# Reshaping a minibinder against a response regulator receiver domain

The starting design is a 79-residue minibinder that rests its first and fourth helices against the target, a response regulator receiver domain-containing protein from Rhodobacterales. Nothing here was measured: all structures and effects on binding are computed predictions.

Target sequence: MALILLLEDEFDQAVLFQEYLSREGHETRICTGAREAMQYLAATPHDLVITDIFVRDRGAVVPDGGLRLIGSIRRAWKPEGCATPANVPILAVSGAFDGPSKEYFLEQAQAIGADLALPKPVEPEALHEALEKLLSA

Starting binder: GEEEVIAYLKILLEDITDDYQGDEEFVEKVSELYEEIVADPSDENVEKAKKYAKENPQYADYLSRFVDAAAFLVKLKNQ

Predicted complex (target, then binder):
């Protein structure tokens, strides 16, 4: 049983992730932006962060997605007394970019602190394997 | 695409601003480099950032990522 923060701005995808995680016995906190996610992480201990690399607002990419979130978590926490540790496991998930950008940002997400990065669509087997690795450590 | 890389450069700039807010000269210089690169993604403007990074190794972690992202933006534009 783990408390998982999920940053995913597309409702249908967030629900699918949540349903899978619930079947694996985990509780999920859904957020649509890095600022919101940081508030939850500061208030309550979380065992895993799953984050989309970018989020969009009315079709436009905004700097409130996973690259912001991962960087904030791994740098020294700005809020004192943050409940979730800076070394919390992080799974980054890449949306549908052009091929070069997808590879680039999967690499950048890991370089700035994600423990694993997976391209979308995330297959159930790949997600299961990632959860086993990240939660059993 | 170019939109995502520009958003990433903005995140890096804001991270620098947060972490180094007491170093106004550094923050201002990186902001200038950001604005120049976004306005004209070019090898010339990336080279300005590379030179600044070489001159300021104490900021290597942020500046190397910033320079790498700027170079990637130019590569995408030149496709």
């Amino acid at each position: 049983m783990a408390l998982i923060l999920l940053l995913e701005d597309e409702f249908d995808q967030a629900v699918l992730f949540q349903e899978y995680l619930s079947r694996e016995g985990h509780e999920t906190r859904i957020c649509t932006g890095a600022r919101e996610a940081m508030q939850y992480l500061a208030a309550t201990p979380h065992d895993l962060v799953i984050t989309d690399i970018f989020v969009r607002d009315r079709g436009a990419v905004v700097p409130d997605g996973g690259l912001r979130l991962i960087g904030s978590i791994r740098r020294a926490w700005k809020p004192e007394g943050c409940a979730t540790p800076a070394n919390v496991p992080i799974l980054a998930v890449s949306g549908a970019f052009d091929g070069p950008s997808k590879e680039y940002f999967l690499e950048q997400a890991q370089a700035i602190g994600a423990d694993l990065a997976l391209p979308k669509p995330v297959e159930p087997e790949a997600l299961h394997e990632a959860l086993e690795k990240l939660l059993s450590a | 695409g170019e939109e995502e890389v520009i958003a990433y450069l903005k995140i890096l700039l804001e991270d620098i601003t947060d972490d180094y807010q007491g170093d106004e000269e550094f923050v201002e210089k990186v902001s200038e480099l950001y604005e120049e690169i976004v306005a004209d993604p070019s090898d010339e403007n990336v080279e300005k950032a590379k030179k600044y990074a070489k001159e300021n190794p104490q900021y290597a972690d942020y500046l190397s990522r910033f320079v790498d992202a700027a170079a990637f933006l130019v590569k995408l534009k030149n496709q």

In binder helix 1, Glu4, Tyr8 and Ile11 cover a nonpolar stretch that includes target Phe54, Pro63, Leu67 and Phe105. Further along, binder Glu14, Asp15 and Asp19 form salt bridges to a basic patch, target Arg68 and Arg75. From helix 4, binder Asp68 and Phe72 meet target Tyr104.

Each trial alters the best design so far, called the reference. Changes always refer to the binder.

## Trial 1. Can I order p.Ile11Leu without worrying about losing binding?

Result: Yes, predicted binding holds steady.

Binder Leu11 keeps isoleucine's contacts with target Leu67 and Arg68, though it and binder Lys10 both lose target Pro63. An equally large nonpolar side chain seems tolerable here. With no gain, Ile11 stays.

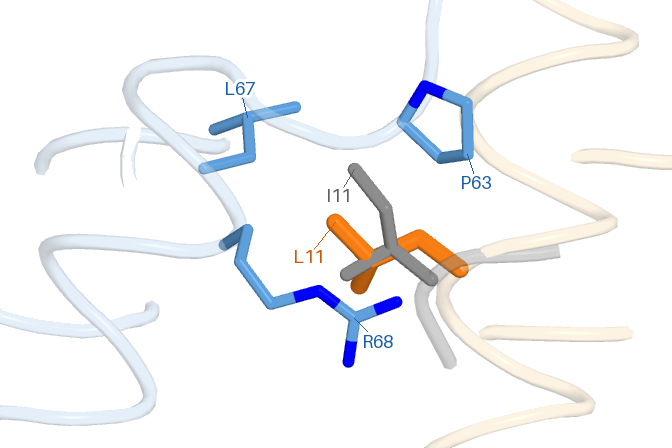
p.Ile11Leu beside target Pro63, Leu67 and Arg68, with the old side chain gray, the new one orange and target residues blue. Here and below, any dashes link polar atoms that lie close in one sampled model; the description keeps to bonds found in a majority of the models.

## Trial 2. Does binding survive p.Ala7Val/p.Ile11Val intact?

Result: Yes, and it is predicted to improve greatly.

Binder Ala7 only grazed target Phe54, Val61 and Pro63; valine nestles against these and Val62. The smaller binder Val11 still reaches target Pro63, Leu67 and Arg68, and binder Asp18 gains a salt bridge to that arginine. Fuller nonpolar packing is a plausible explanation, though neither change was tested alone. Both enter the reference.

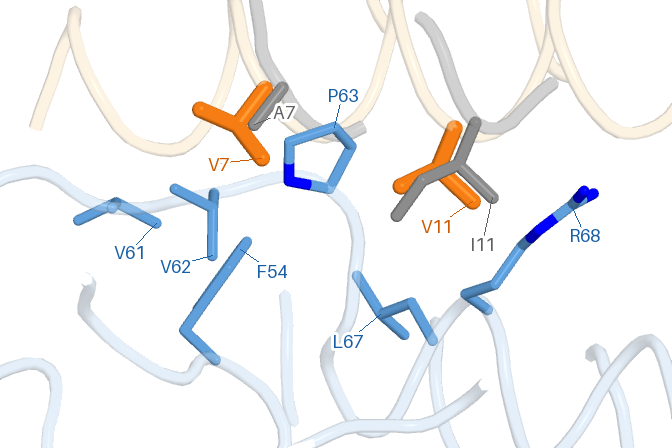
p.Ala7Val/p.Ile11Val with target Phe54, Val61, Val62, Pro63, Leu67 and Arg68.

## Trial 3. Would p.Glu4Thr bind better or worse than the reference?

Result: Worse, according to the prediction.

Binder Thr4 keeps target Phe54, Val61 and Phe105 and adds Phe97, but gives up glutamate's salt bridge to target Arg56. The contacts alone cannot tell us whether charge or shape is responsible. Glu4 stays.

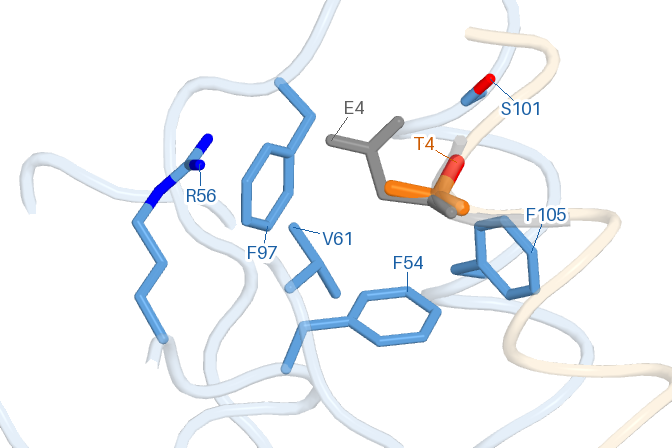
p.Glu4Thr with target Phe54, Arg56, Val61, Phe97 and Phe105.

## Trial 4. Is binding impaired by p.Lys10Ser/p.Leu76Met?

Result: Yes, predicted binding is impaired.

Binder Lys10 lay against target Pro63, which the short serine hardly reaches, and binder Val7 loses target Val62. Binder residue 76 only skims the target near Ser101 either way. Thinner coverage around the proline may be the cost. Neither change is kept.

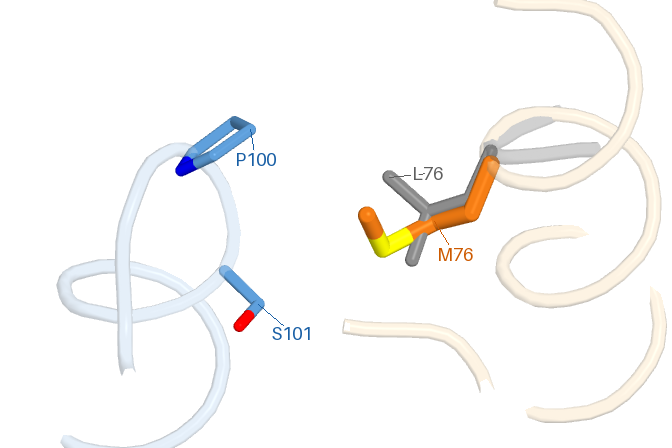
p.Leu76Met near target Pro100 and Ser101.

## Trial 5. In short, what is the expected effect of p.Glu4Asp/p.Val11Tyr?

Result: It is expected to diminish binding sharply.

No reliable bound arrangement emerges, so there are no new contacts to read. Tyrosine may be too bulky where binder Val11 met target Pro63, Leu67 and Arg68, or the shorter Asp4 may put its charge too near the target's nonpolar surface. The reference stands.

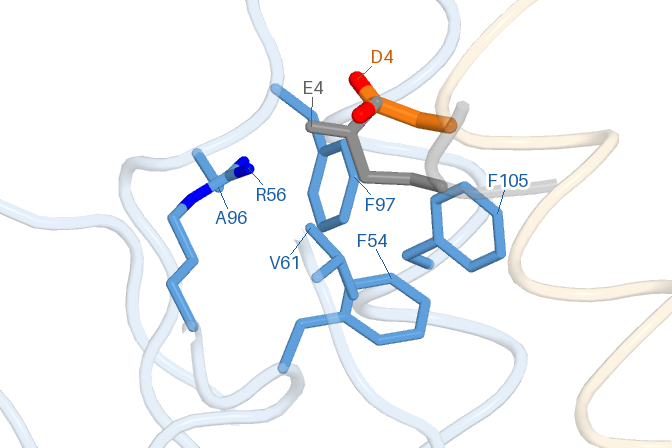
p.Glu4Asp with target Phe54, Arg56, Val61 and Phe105.

## Trial 6. Does p.Glu14Leu hurt binding?

Result: No, it is predicted to help.

Binder Leu14 gives up a salt bridge to target Arg68 and keeps the contact with target Pro63. Leucine probably suits the nonpolar proline ring better, while other binder acids remain available to the arginine. Leu14 joins the reference.

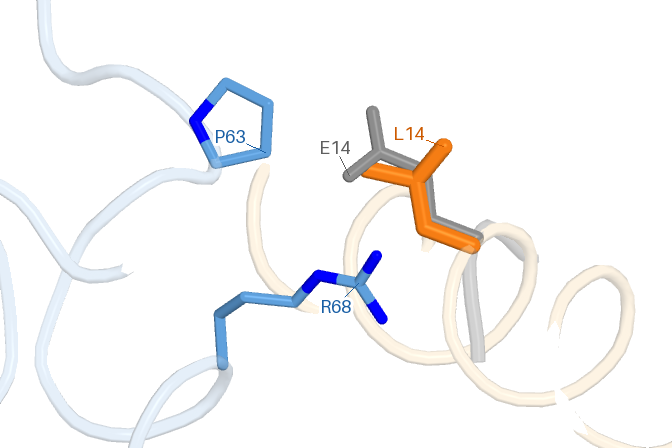
p.Glu14Leu with target Pro63 and Arg68.

## Trial 7. Can I order p.Glu4Ile/p.Tyr8Ile without risking binding?

Result: No, predicted binding drops steeply.

Binder Ile8 retains target Leu67 and Phe105 and adds Phe54, but loses Tyr104 and Gln108, including the hydrogen bond to the latter. Binder Ile4 loses target Val61 and Arg56, and binder Gly1, Val5 and Val7 also shed contacts. Isoleucine may lack the reach of the original side chains. Both changes are dropped.

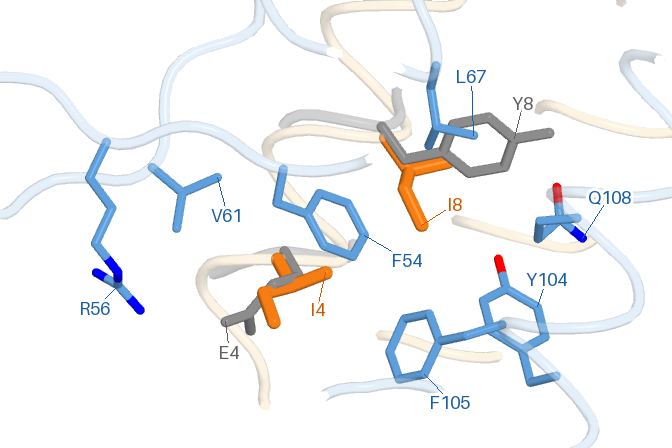
p.Glu4Ile/p.Tyr8Ile with target Phe54, Arg56, Leu67, Tyr104, Phe105 and Gln108.

## Trial 8. Does binding come through p.Gly1Tyr/p.Asp18Leu intact?

Result: No, it is predicted to weaken severely.

The complex can no longer be placed with confidence. In the reference, binder Gly1 hydrogen-bonds through its backbone to target Ser101, and binder Asp18 pairs with target Arg68. Crowding at the terminus, a missing charge or both could be responsible. Neither change is kept.

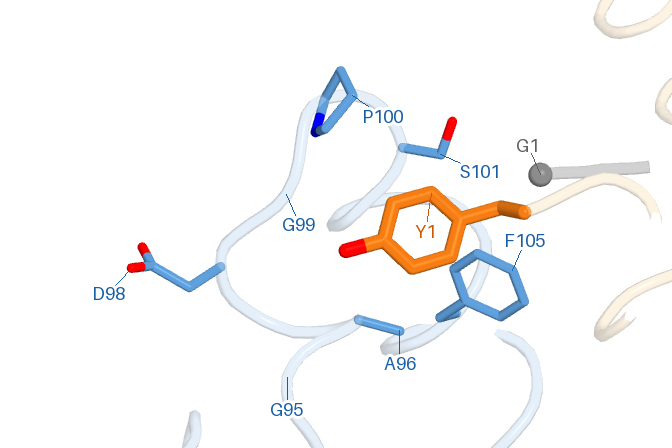
p.Gly1Tyr near target Asp98, Pro100, Ser101 and Phe105.

## Trial 9. Would p.Glu4Gln bind better or worse than the reference?

Result: Neither; predicted binding is about the same.

The neutral binder Gln4 keeps target Phe54 and Phe105 while losing Val61 and the Arg56 salt bridge. That bridge therefore looks dispensable, and its loss is unlikely to explain trial 3 by itself. Glu4 remains.

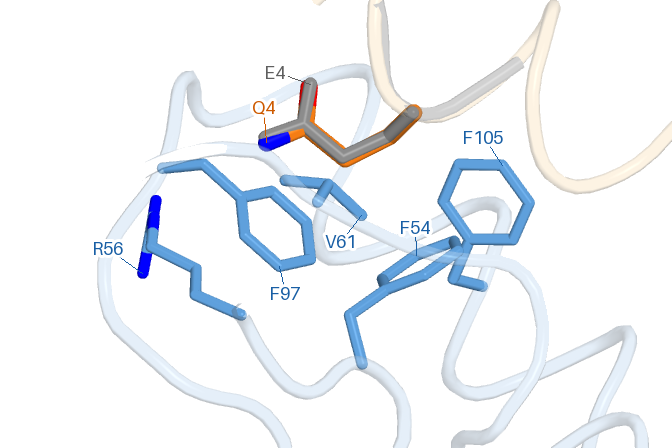
p.Glu4Gln with target Phe54, Arg56, Val61 and Phe105.

## Trial 10. Is binding impaired by p.Glu4Ser/p.Asp19Phe?

Result: No, it is predicted to be preserved.

Binder Ser4, like glutamine, touches target Phe54 and Phe105 without the salt bridge. Binder Phe19 trades its ionic link to target Arg75 for packing against Arg75 and Ala76. Both changes could be neutral, or they could offset each other. The reference is unchanged.

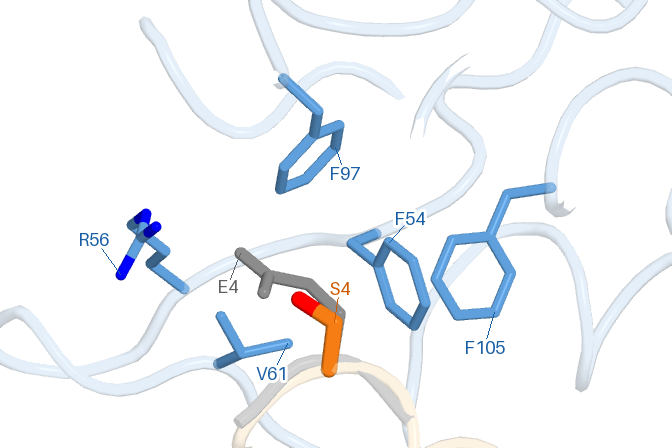
p.Glu4Ser with target Phe54, Arg56, Val61 and Phe105.

## Trial 11. Briefly, what should p.Val7Glu/p.Phe72Tyr do to binding?

Result: It is expected to diminish binding greatly.

The binder shifts on the target. Binder Glu7 abandons the patch from target Phe54, Val61, Val62 and Pro63 to pair with Arg56, while binder Tyr72 hydrogen-bonds to target Ser101 and loses Pro100. A charge probably fits poorly where valine sat, though the tyrosine may contribute. Both are discarded.

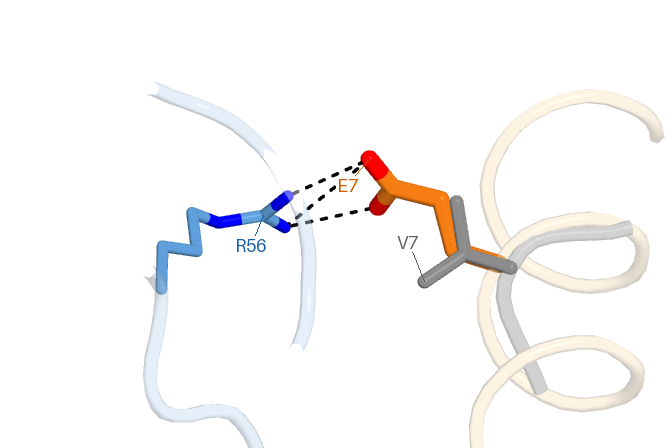
p.Val7Glu with target Arg56, the old binder laid onto the new pose.

## Trial 12. Does p.Tyr8Phe/p.Asp68Arg hurt binding?

Result: Yes, it hurts predicted binding.

Binder Phe8 loses the hydrogen bond to target Gln108 and the contact with Phe105. Binder Arg68 swaps a hydrogen bond to target Tyr104 for a salt bridge to target Glu107, which apparently does not make up for the losses. Neither change is kept.

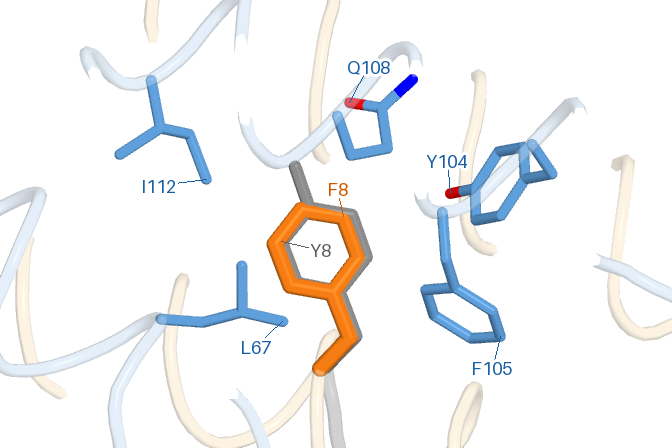
p.Tyr8Phe with target Leu67, Tyr104, Phe105 and Gln108.

## Trial 13. Can I order p.Glu4Leu/p.Val11Ala without fear of losing binding?

Result: No, binding is predicted to fall substantially.

Binder Leu4 gains target Phe97 and loses Arg56, while binder Ala11 no longer reaches target Leu67. Binder Gly1 and Glu3 lose their hydrogen bonds too. Alanine may leave a gap, or leucine may unseat the start of the helix. The reference stands.

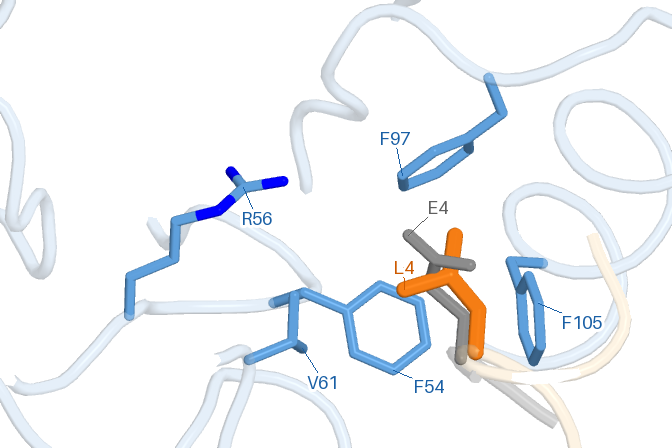
p.Glu4Leu with target Phe54, Arg56, Val61, Phe97 and Phe105.

## Trial 14. Does binding survive p.Gly1Glu/p.Arg65Met intact?

Result: No, predicted binding weakens.

Binder Glu1 still hydrogen-bonds to target Ser101. Binder Arg65 had touched target Ile112 and hydrogen-bonded to the backbone of Ala111; methionine leaves both for target Arg75. Uncovering Ile112 could matter, as could an added acid near target Asp98. Both changes are dropped.

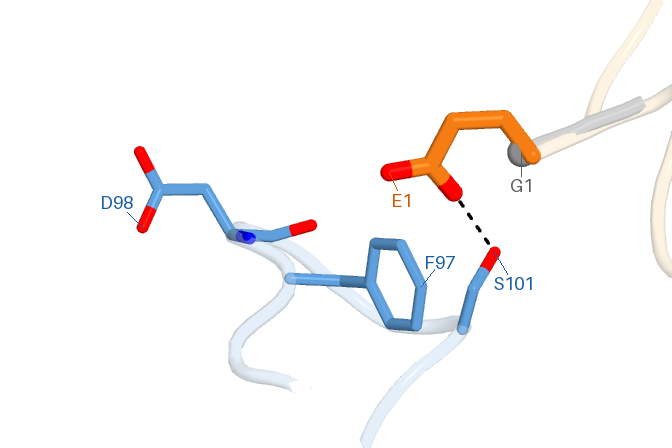
p.Gly1Glu with target Phe97, Asp98 and Ser101.

## Trial 15. Would p.Glu3Asp/p.Leu14Val bind better or worse than the reference?

Result: The prediction is worse than the reference.

Binder Asp3 loses glutamate's packing and hydrogen bond to the backbone of target Val61. Binder Val14 leaves target Pro63 and only brushes Arg68. Both side chains seem too short for their former partners, and neither is kept.

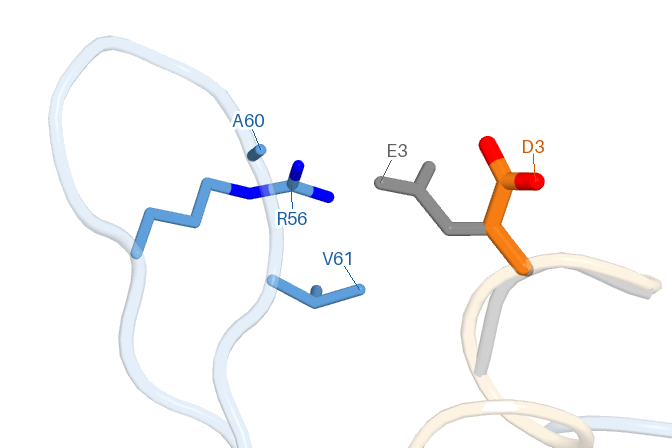
p.Glu3Asp with target Arg56, Ala60 and Val61.

## Trial 16. Is binding impaired by p.Val27Ile/p.Arg65Leu?

Result: Not at all; predicted binding is enhanced.

Binder Leu65 gives up the hydrogen bond to target Ala111 but stays against Ile112, a natural nonpolar partner. Binder residue 27, in helix 2, makes no lasting target contact before or after, so any contribution would presumably be indirect. The credit cannot be divided, and both changes enter the reference.

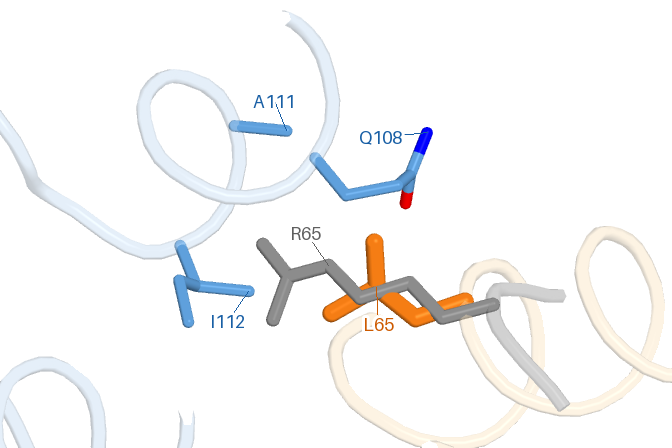
p.Arg65Leu with target Gln108, Ala111 and Ile112.

## Trial 17. What is the expected effect of p.Asp18Glu?

Result: It is expected to diminish binding.

Binder Glu18 keeps the salt bridge to target Arg68, and binder Leu14 and Phe72 even gain contacts, so the contacts do not explain the decline. Perhaps the longer, more flexible acid costs more to hold in place. Asp18 stays.

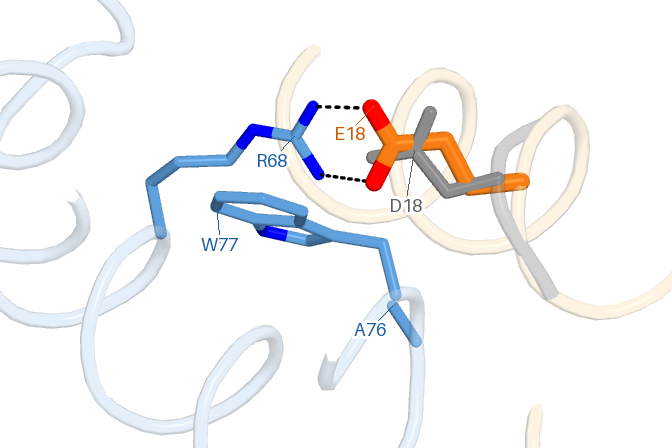
p.Asp18Glu with target Arg68, Ala76 and Trp77.

## Trial 18. Does p.Leu65Ile/p.Asp68Lys hurt binding?

Result: Yes, it is predicted to hurt.

Binder Ile65 loses target Ile112 and just grazes Gln108. Binder Lys68 lies against target Tyr104 without aspartate's hydrogen bond, and binder Asp15 replaces Asp61 in pairing with target Arg75. Helix 4 plausibly grips less well. Neither change is kept.

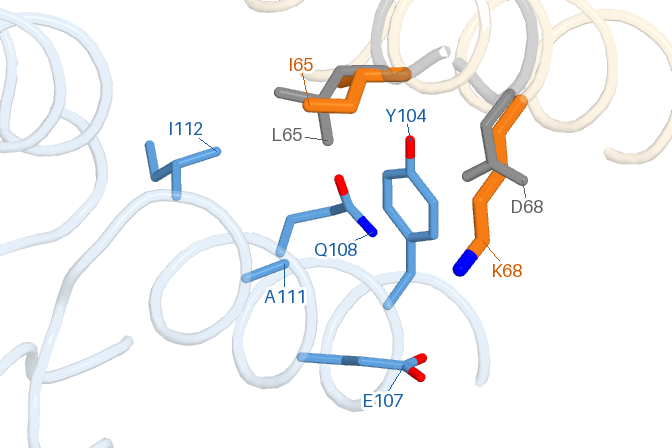
p.Leu65Ile/p.Asp68Lys with target Tyr104, Gln108 and Ile112.

## Trial 19. Can I order p.Val7Ala/p.Tyr8Phe without worrying about binding?

Result: No, predicted binding drops.

Binder Ala7 keeps only target Val61, letting go of Phe54, Val62 and Pro63. Binder Phe8 loses target Tyr104 and the hydrogen bond to Gln108. Either loss could account for the decline, and the reference stands.

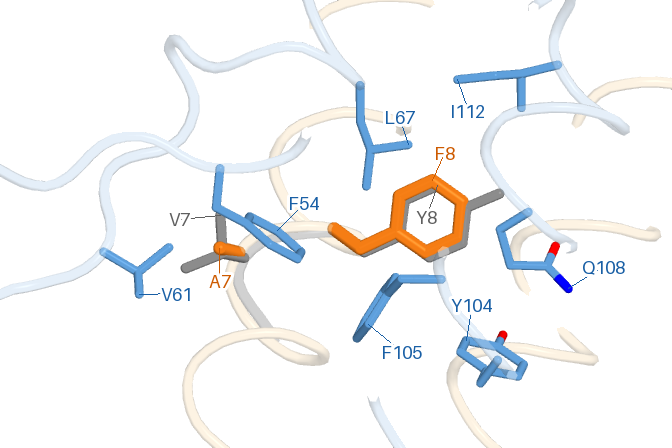
p.Val7Ala/p.Tyr8Phe with target Phe54, Val61, Leu67, Tyr104, Phe105 and Gln108.

## The final design

The best design is the one from trial 16, carrying p.Ala7Val/p.Ile11Val/p.Glu14Leu/p.Val27Ile/p.Arg65Leu. Its interface is modelled with confidence, and it is predicted to bind far better than the starting design.

Final binder: GEEEVIVYLKVLLLDITDDYQGDEEFIEKVSELYEEIVADPSDENVEKAKKYAKENPQYADYLSLFVDAAAFLVKLKNQ

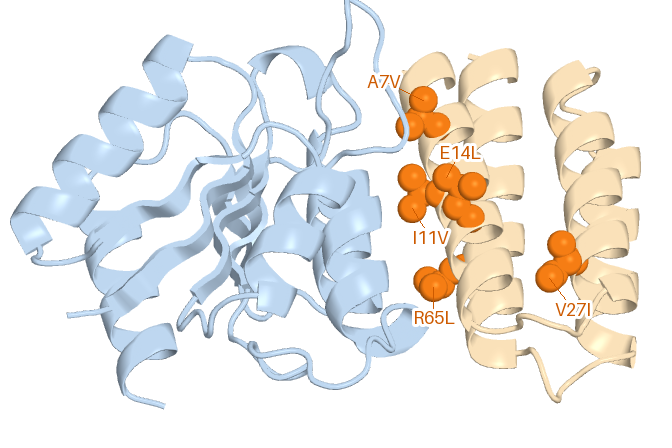
The final complex, with the target pale blue, the binder pale orange and side chains that differ from the start as orange spheres.

## What this target wants from a binder

The predictions favor well-fitted nonpolar side chains along binder helix 1: valine at 7 against target Phe54, Val61, Val62 and Pro63, a medium-sized aliphatic residue at 11 against target Leu67, and leucine at 14 against target Pro63. Binder Tyr8 supplies both aromatic packing and a hydrogen bond to target Gln108. On helix 4, the favored pairings are binder Leu65 with target Ile112 and binder Asp68 with target Tyr104.

Acids suit the basic patch, particularly binder Asp18 facing target Arg68, where even glutamate fares worse. Salt bridges from binder positions 4 and 14 appear expendable. Position 4 accepts glutamate or glutamine, and serine in one pairing, but threonine lowers predicted binding.

The predictions argue against a charge at binder position 7, very large or very small residues at 11, replacing Gly1 or Tyr8, shortening 3, 10 or 14, and basic residues at 68. These warnings all come from paired changes, so each is less certain on its own.